# Editing a minibinder against a Xanthomonadales N-acetyltransferase domain-containing protein

Target sequence: MTPPLHPAGTVAGLQTERLNLRPLTLDDAADYWPLVRDAEILRYVGEKPCESLDAVRALLRDRPLADYANHGYGRLAVTTREDGRFVGWCGLKYLPDLDEVDIGYRFLRDCWGRGYASEAGAAVLRQGFEQLGLQRIVGLVVPDNAASVRVLCKLGLRHERRLRLPLHTEEIDLYAIARAA

Starting binder: NEDALKEVRHQMKTLKKLYKSHKENGSDDPDSEELDRLFQEAERLANEIEELAKNDGDSEELEEAADQFEEVFDAFIDLGDDDASAVSVLTT

Here is the predicted structure of the unmutated complex.
């Protein structure tokens, strides 16, 4: 028996100084596509590029939209408050192989260097701890991805261990943060 | 204590990785001299913490050194490039 779908608004939107975070929809596919096509964005990600908008819509349906239905949380679209521009995604995901919830993020290349990942990530962590009752959140990063390591540290995550995932050929570093008492 | 030393060792490994990346890619960063200073201070504090832990040093001295290390660690993290490439590894 599948869990019931969450009503509208159960995956709450988030707002920061400069950003809105909202559930992804299939209408985001064109804006989303560079995040799953650009070679520099995919450098440390073990995924093949999506070859069409239909493939992106399938990805959105099968991953974030399914996560919202199954868990009540997931990767959120990130847009700027000033002009509504789509800049990337940030959010939580349950990882069954580890029995952990991760925080993840991915931003368009021309949006890098503006502090968006750490700004969006802070709001996501607050949602996880305060609204969702999570006790712990992890971040997974390829060791050579120094910029992502720094984002995780800015968010307060600290290195715990190195591990190897079944579908990844490279070792992965696990960073973690626990809910404040 | 042993948990504090383990944490400092993990954090020092993180700093070494970030510092190596900085030296390879960010040598014209206007904050480069301060990052150098912070890294050297972190190394000094990590060595001090190692010695205190190995010699059953005063636990108050160890806690003070660990607190100073954390402050240096946070300062280093806050000073570097602001989300220079913002991609995490897991998206599947």
């Amino acid at each position: 028996m599948t869990p019931p779908l969450h009503p509208a608004g159960t995956v709450a939107g988030l707002q920061t100084e400069r950003l809105n975070l909202r559930p992804l929809t299939l209408d985001d596919a064109a804006d989303y596509w560079p995040l799953v096509r650009d070679a520099e964005i995919l450098r440390y990600v073990g995924e093949k590029p999506c070859e069409s908008l239909d493939a992106v819509r399938a990805l959105l349906r099968d991953r974030p939209l399914a996560d919202y239905a199954n868990h009540g949380y997931g990767r959120l679209a990130v847009t700027t408050r000033e002009d509504g521009r789509f800049v990337g995604w940030c959010g939580l995901k349950y990882l069954p192989d580890l029995d952990e919830v991760d925080i993840g993020y991915r931003f368009l290349r021309d949006c890098w260097g503006r502090g968006y990942a750490s700004e969006a990530g802070a709001a996501v962590l607050r949602q996880g701890f305060e609204q969702l009752g999570l006790q712990r959140i992890v971040g997974l990063v390829v060791p050579d991805n120094a910029a992502s390591v720094r984002v995780l540290c800015k968010l307060g995550l600290r290195h715990e261990r190195r591990l190897r995932l079944p579908l990844h050929t490279e070792e992965i570093d696990l960073y973690a943060i626990a809910r404040a008492a | 204590n042993e948990d504090a030393l383990k944490e400092v060792r993990h954090q020092m490994k993180t700093l070494k990785k970030l510092y190596k990346s900085h030296k390879e890619n960010g040598s014209d960063d206007p904050d480069s001299e301060e990052l150098d200073r912070l890294f050297q201070e972190a190394e000094r504090l990590a060595n001090e913490i190692e010695e205190l832990a190995k010699n059953d040093g005063d636990s108050e001295e160890l806690e003070e050194a660990a607190d100073q290390f954390e402050e240096v660690f946070d300062a280093f993290i806050d000073l570097g490039d602001d989300d220079a490439s913002a991609v995490s590894v897991l998206t599947t």

All structures and binding changes here are computed predictions, not experimental observations.

## 1. Ala86 to Ile, Ser88 to Ile

In the binder's tail, Ala86 and Ser88 pair backbone to backbone with target Phe107 and Tyr105, respectively. Relative to the starting design, our baseline, these edits weaken the predicted association.

The isoleucines find hydrophobic partners in target Ile41, Val45 and Trp112, but both pairings disappear. Two branched side chains probably push the tail out of register.

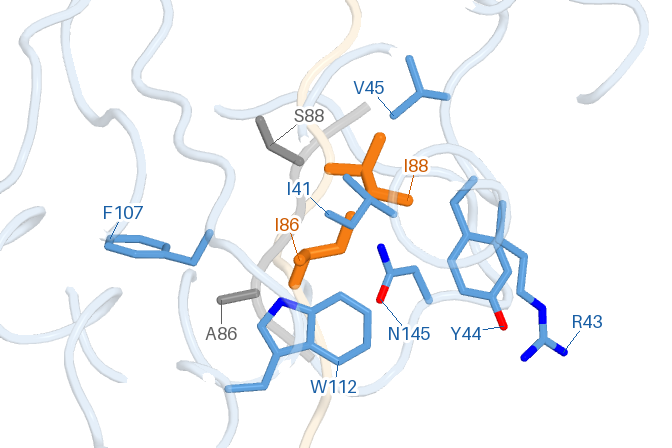
Ser88 to Ile and Ala86 to Ile near target Ile41, Val45 and Trp112, with old side chains gray, new ones orange and target residues blue. The close-ups each come from a single predicted structure, whose polar contacts are dashed; only those that persist from model to model count as bonds in the text.

## 2. Phe76 to Arg, Leu79 to Pro, Asp81 to Tyr, Ala84 to Thr

Phe76 and Leu79, in helix 3, graze target Arg150, which hydrogen-bonds to Asp81's backbone. Ala84 brushes target Trp112 and Gly113. Once these edits are made, the modelled interaction is badly undermined.

No reliable pose emerges. Proline could disrupt the helix end, but the cause is unresolved.

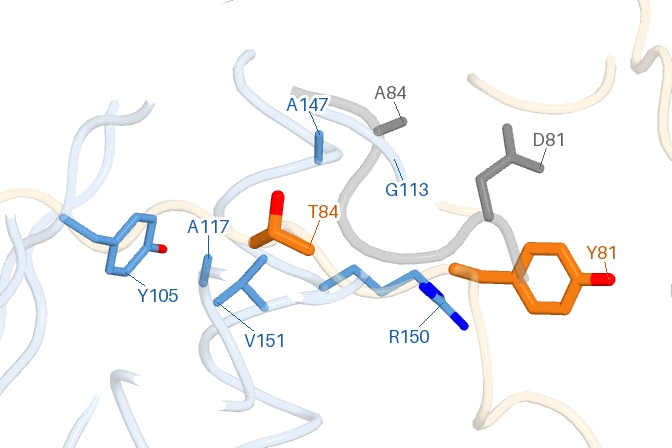
Ala84 to Thr and Asp81 to Tyr, overlaid on the baseline pose near target Ala147 and Arg150.

## 3. Leu18 to Met, Ile77 to Trp, Ala84 to Phe, Val89 to Trp

Leu18 (helix 1) and Ile77 (helix 3) rest on the target helix spanning Ala146 to Lys154. Ala84 makes little contact, while Val89 lies along target Leu140 to Val142. It would seem these edits leave predicted affinity far lower.

The binder has no dependable placement, perhaps because three new aromatic rings overcrowd the interface.

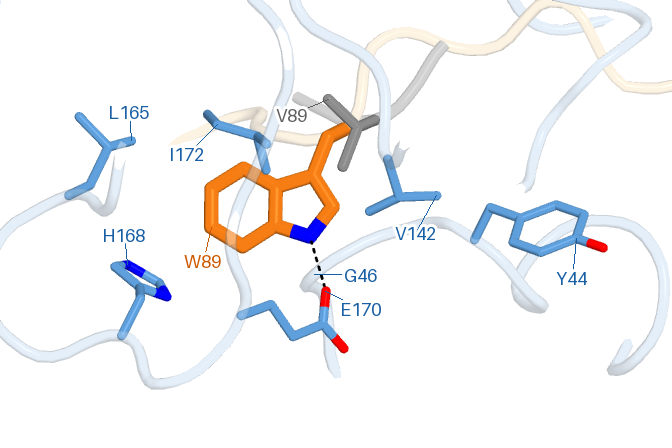
Val89 to Trp near target Tyr44, Val142 and His168.

## 4. Phe73 to Met, Asp81 to Gly, Asp83 to Ser, Thr91 to Tyr

Phe73, in helix 3, covers target Cys153 and Arg158, and Asp81's backbone bonds to target Arg150. Asp83 hydrogen-bonds to target Gly113 and Tyr116 through Ser118, and salt-bridges target Lys154. Thr91 skims target Glu47. Swap in these four and the binder is predicted to be much weaker.

Tyr91 reaches target Leu95, but the other three keep only glancing contact, a loss that likely outweighs the gain.

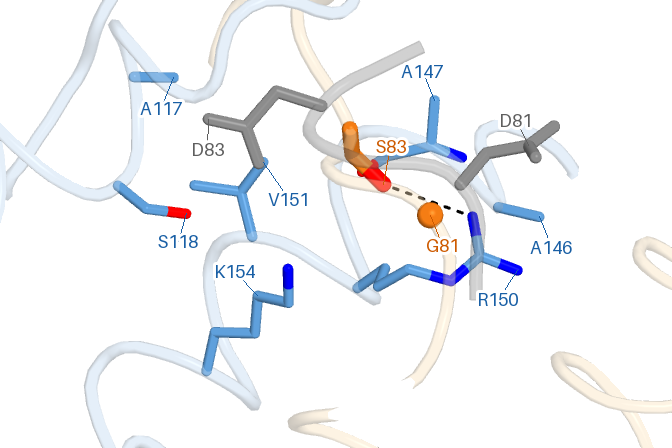
Asp83 to Ser and Asp81 to Gly near target Ser118, Arg150 and Lys154.

## 5. Gln11 to Lys, Leu18 to Phe, Phe73 to Val, Ala84 to Lys

Gln11 and Phe73 lean on target Arg158, Leu18 meets target Val149 and Arg150, and Ala84 sits beside target Trp112. What this variant does to computed binding is reduce it sharply.

Its pose is too uncertain to interpret, though two added lysines may be unwelcome on this arginine-rich surface.

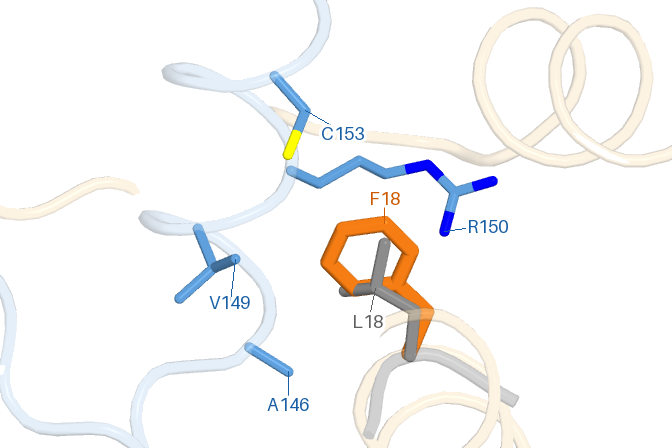
Leu18 to Phe near target Ala146, Val149 and Arg150.

## 6. Thr14 to Ser, Asn47 to Gln, Ile77 to Val, Ala86 to Glu

Thr14 lightly touches target Tyr175, and Asn47, in helix 2, has no steady partner. Ile77 contacts target Arg150, Cys153 and Lys154, while Ala86 pairs with target Phe107. Relative to the baseline, the edits greatly weaken the predicted association.

Ser14 gains a hydrogen bond to Tyr175, but Val77 loses the bond to Arg150, and Glu86 trades Phe107 for Trp112. A carboxylate may suit those aromatic surroundings poorly.

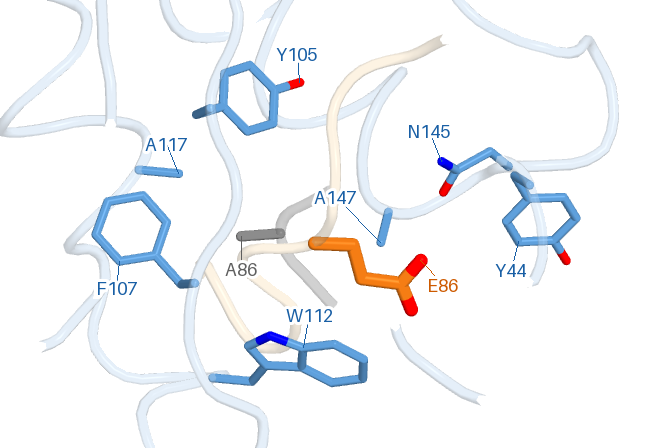
Ala86 to Glu near target Phe107 and Trp112.

## 7. Gln11 to Asn, Ser85 to Asp

Gln11 rests against target Arg158, and Ser85 against target Trp112. With these edits made, the modelled interaction is strengthened, and both enter the baseline.

Asn11 draws back, Asp85 adds contact with target Ala147, and binder Lys17 bonds to target Pro143's backbone. Negative charge might suit this basic region, but these small shifts don't clearly explain the gain.

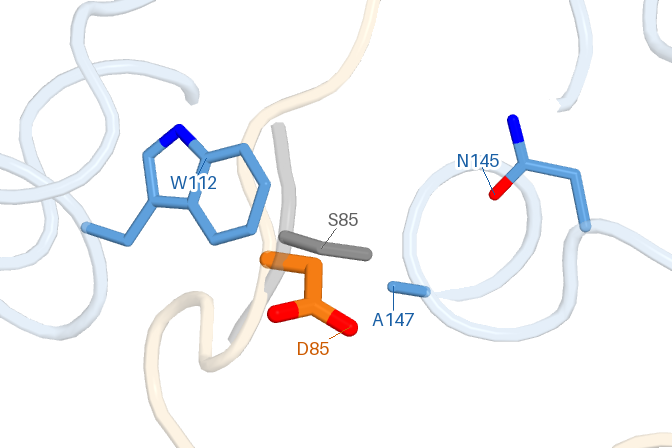
Ser85 to Asp near target Trp112, Asn145 and Ala147.

## 8. Asp74 to Met, Ile77 to Leu, Asp83 to Glu, Asp85 to Tyr

Asp74 salt-bridges target Arg158, and Ile77 covers target Cys153 and Lys154. Asp83 bonds to the target backbone around Gly113, and Asp85 touches target Trp112 and Ala147. Predicted affinity appears to end up lower.

Glu83 reaches Lys154, but Met74 forfeits its salt bridge, Leu77 shifts to target Arg150, and Tyr85 leaves Trp112. Helix 3's looser grip is a plausible cause.

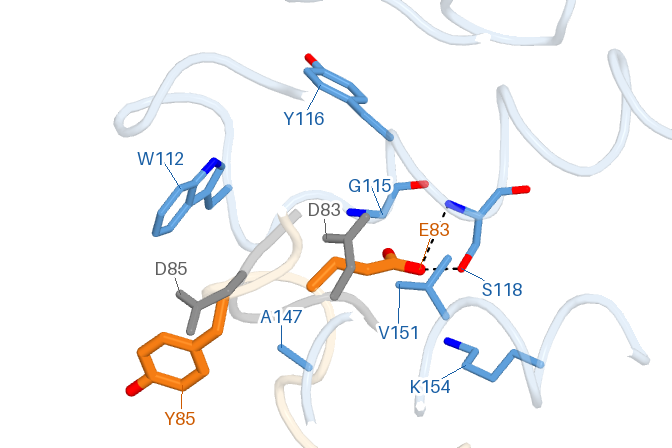
Asp83 to Glu and Asp85 to Tyr near target Ser118, Ala147 and Lys154.

## 9. Ala86 to Gly, Val89 to Ala

Ala86 pairs with target Phe107, and Val89 touches target Val141. Swap in the smaller residues and the design is expected to bind much like the baseline, which stays.

Gly86 loses its pairing, while Ala89 contacts target Leu140 and Val141. Either neither side chain matters much, or their effects cancel.

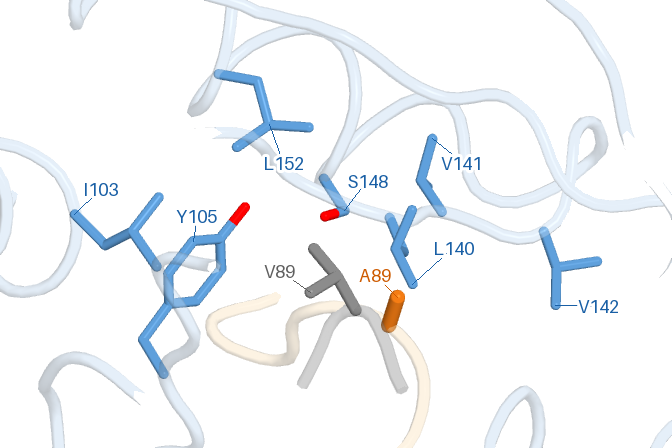
Val89 to Ala near target Leu140, Val141 and Val142.

## 10. Asp81 to Gln, Asp82 to Glu, Leu90 to His, Thr91 to Tyr

Asp81 and Asp82 engage target Lys154 by backbone and side chain, respectively. Leu90 sits on target Leu140 and Ile172, and Thr91's backbone bonds to target Arg75. The variant's predicted effect is to reduce binding.

Glu82 keeps its salt bridge, but Gln81 loses its bond. His90 turns toward target Glu47 and Arg106, leaving Leu140 to Tyr91, and binder Ser88 loses its pairing with target Tyr105. A polar residue at 90 may unsettle the tail.

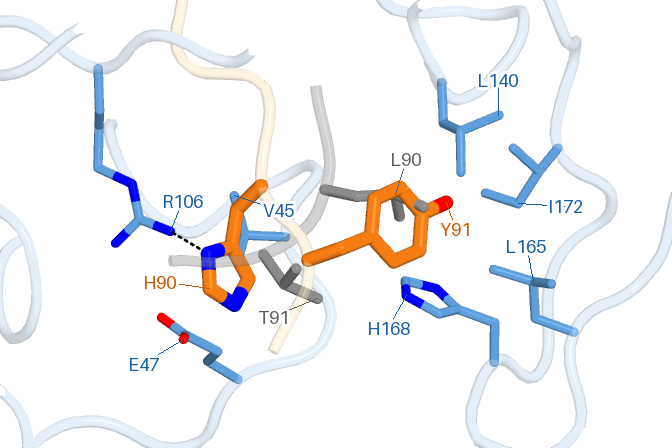
Thr91 to Tyr and Leu90 to His near target Glu47, Arg106 and Leu140.

## 11. Gly26 to Glu, Gly80 to Leu, Val87 to Pro, Leu90 to Tyr

Gly26, in a loop, lacks a steady partner, and Gly80 grazes target Arg150 and Lys154. Val87 touches target Ile41, and Leu90 target Leu140 and Ile172. Relative to the baseline, these edits strengthen the predicted association, so all four are kept.

Glu26 salt-bridges Arg150, Leu80 lies against that same arginine, and Pro87 nestles against target Tyr44 and Trp112. Tyr90 fills the space among target Val45, Leu140, Val142 and Ile172, hydrogen-bonding to target His168 and Leu140's backbone. Charge pairing and fuller packing probably both contribute.

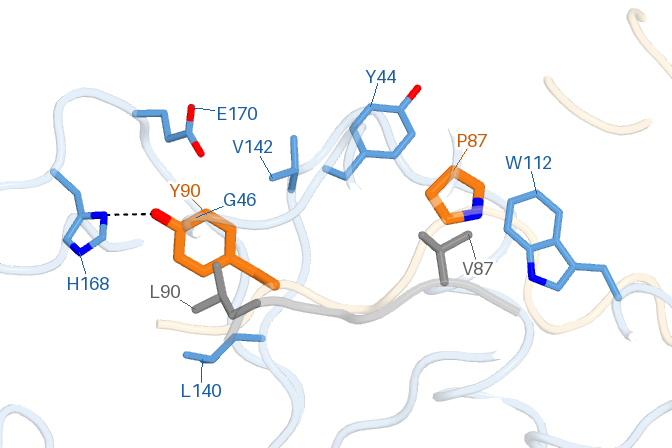
Leu90 to Tyr and Val87 to Pro near target Tyr44, Trp112, Leu140 and His168.

## 12. Lys17 to Leu, Ile77 to Val, Asp81 to Pro, Asp83 to Asn

Lys17 salt-bridges target Asp173 but sits near the like-charged target Arg162. Ile77 covers target Cys153 and Lys154, Asp81's backbone bonds to target Arg150, and Asp83 now only skims target Gly113. Once these edits are made, the computed interaction is strengthened, giving a new baseline.

Leu17 settles on target Ala146 and Val149, plausibly replacing mixed electrostatics with hydrophobic contact. Val77 and Pro81 preserve the earlier contacts, and Asn83 meets Gly113. Val77 also appeared in variant 6, so it doesn't decide the outcome alone.

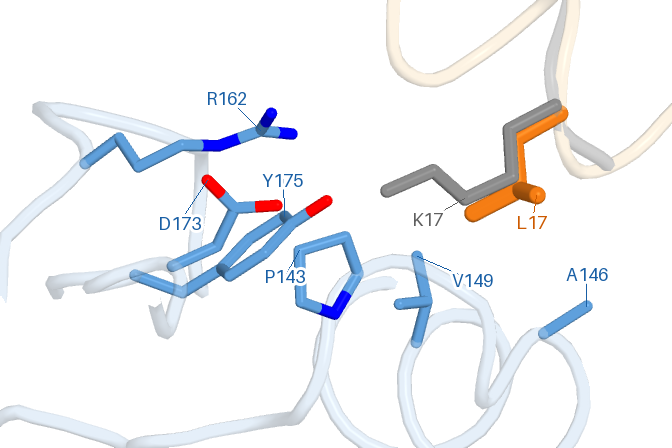
Lys17 to Leu near target Ala146, Val149, Arg162 and Asp173.

## 13. Phe73 to Ala, Pro81 to Tyr, Ala84 to Val, Tyr90 to Phe

Phe73 lies on target Arg158, Pro81 and Ala84 meet target Arg150, and Tyr90 bonds to target His168. It would seem the edits leave predicted affinity much lower.

No trustworthy pose results. Phe90 lacks tyrosine's hydroxyl, and Val84 may crowd the spot beside target Ala147, but neither effect is isolated.

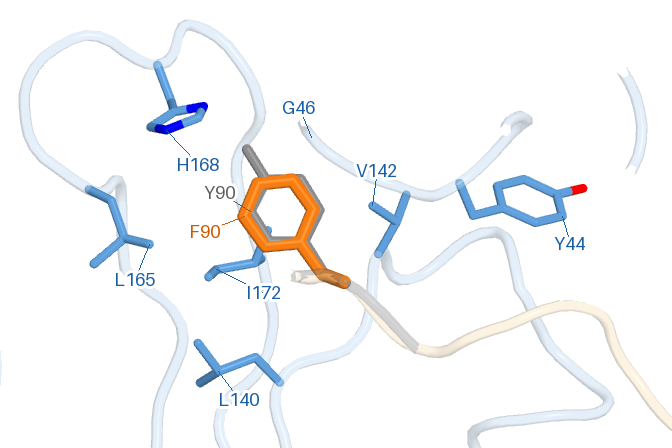
Tyr90 to Phe near target Leu140, Val142 and His168.

## 14. Leu18 to Gly, Glu26 to Met

Leu18 contacts target Val149 and Arg150, and Glu26 pairs with that arginine's charge. Swap in these two and the modelled binder ends up far weaker.

Gly18 hardly reaches Arg150, Met26 has no lasting contact, and binder Leu17 slips off target Ala146. Losing both packing and charge pairing at Arg150 is the likely problem, and glycine may also loosen helix 1.

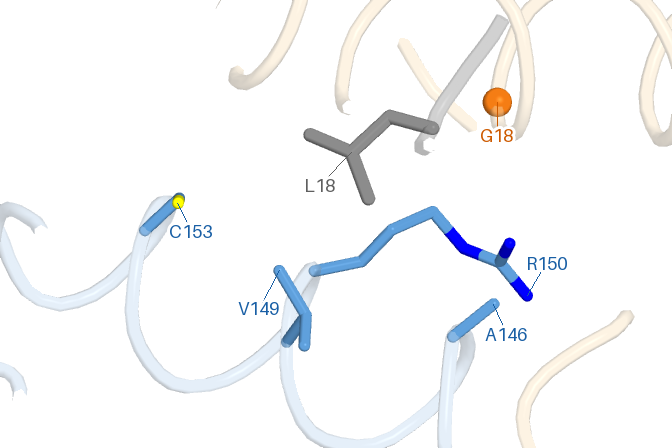
Leu18 to Gly near target Val149 and Arg150.

## 15. Leu17 to Gly, Phe73 to Leu, Ser88 to Thr, Tyr90 to Trp

Leu17 covers target Ala146 and Val149, and Phe73 target Arg158. Ser88 bonds to target Tyr105's backbone, and Tyr90 to target His168. What this variant does to predicted binding is reduce it.

Gly17 and Leu73 lose most or all of their contact. Thr88 and Trp90 stay in place but drop those hydrogen bonds, suggesting that bulk alone is not enough.

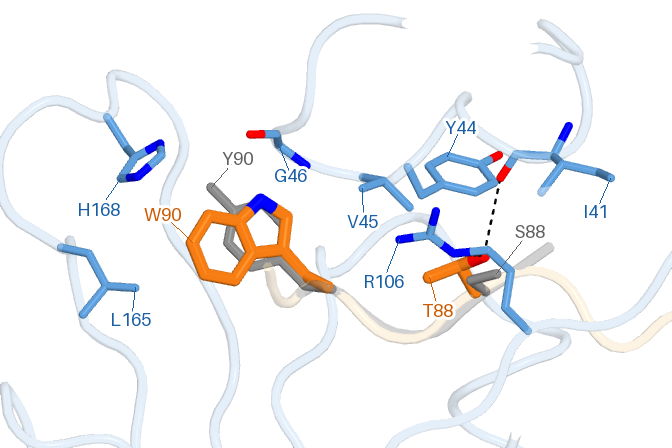
Tyr90 to Trp and Ser88 to Thr near target Val45, Arg106 and His168.

## 16. Leu18 to Ala, Asn83 to Lys, Ala84 to Gln, Thr91 to Val

Leu18 touches target Val149 and Arg150, Asn83 target Gly113, and Ala84 target Ala147 and Arg150. Thr91 hydrogen-bonds to target Glu47 and Arg106. Relative to the baseline, the predicted association weakens drastically.

The pose is unresolved. Val91 has no hydroxyl to offer, and this is another variant that alters Ala84 and loses its placement, hinting at limited room there.

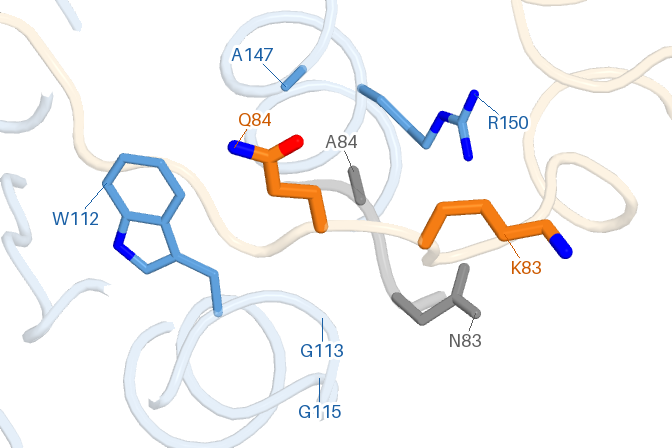
Ala84 to Gln and Asn83 to Lys, overlaid on the baseline pose near target Gly113, Ala147 and Arg150.

## 17. Phe73 to Ala, Ser88 to Lys

Phe73 rests on target Arg158, while Ser88 touches target Arg106 and bonds to target Tyr105 and Asn145. With both edits made, the computed interaction is undermined.

Lys88 reaches a salt bridge with target Asp102, but binder Pro87 and Tyr90 lose contact with target Tyr44 to Gly46, and Ala73 touches nothing steadily. The new charge pair apparently cannot repay the lost packing.

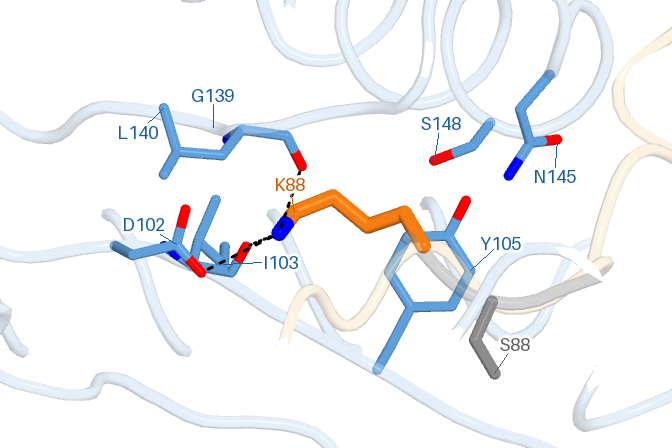
Ser88 to Lys near target Asp102, Ile103 and Leu140.

## What this target wants from a binder

The best design is variant 12, which also carries the edits of variants 7 and 11. It has a confidently modelled interface and is predicted to bind far better than the start.

Final binder: NEDALKEVRHNMKTLKLLYKSHKENESDDPDSEELDRLFQEAERLANEIEELAKNDGDSEELEEAADQFEEVFDAFVDLLPDNADAPSVYTT

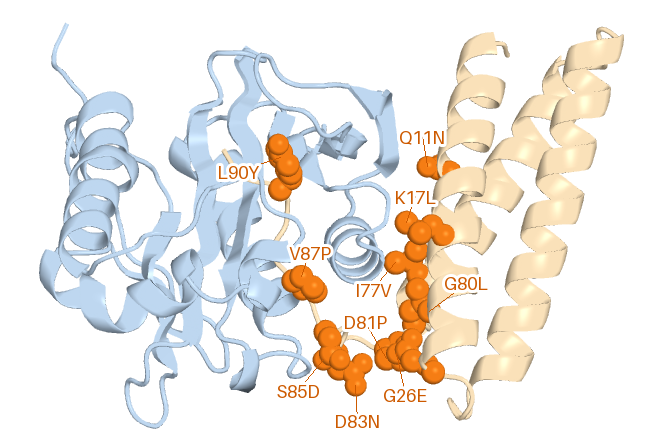
The final complex, with the target pale blue, the binder pale orange and side chains differing from the start as orange spheres.

Since edits came in groups, single-position preferences are inferences. Along the target helix from Ala146 to Lys154, the predictions favor aliphatic side chains: binder Leu17, Leu18, Val77 and Leu80. They also favor pairing each of two target arginines with an acid and a hydrophobic neighbor, with Glu26 and Leu18 at Arg150, and Asp74 and Phe73 at Arg158.

In the binder's tail, they favor a small residue at 84, proline at 87 against target Tyr44 and Trp112, and hydroxyls on Ser88, Tyr90 and Thr91. Tyr90 suits its site by combining broad hydrophobic contact with a bond to target His168.

The predictions disfavor replacing Leu18 or Phe73, enlarging Ala84, Ala86 or Ser88, and gaining one new contact at the cost of the tail's existing fit.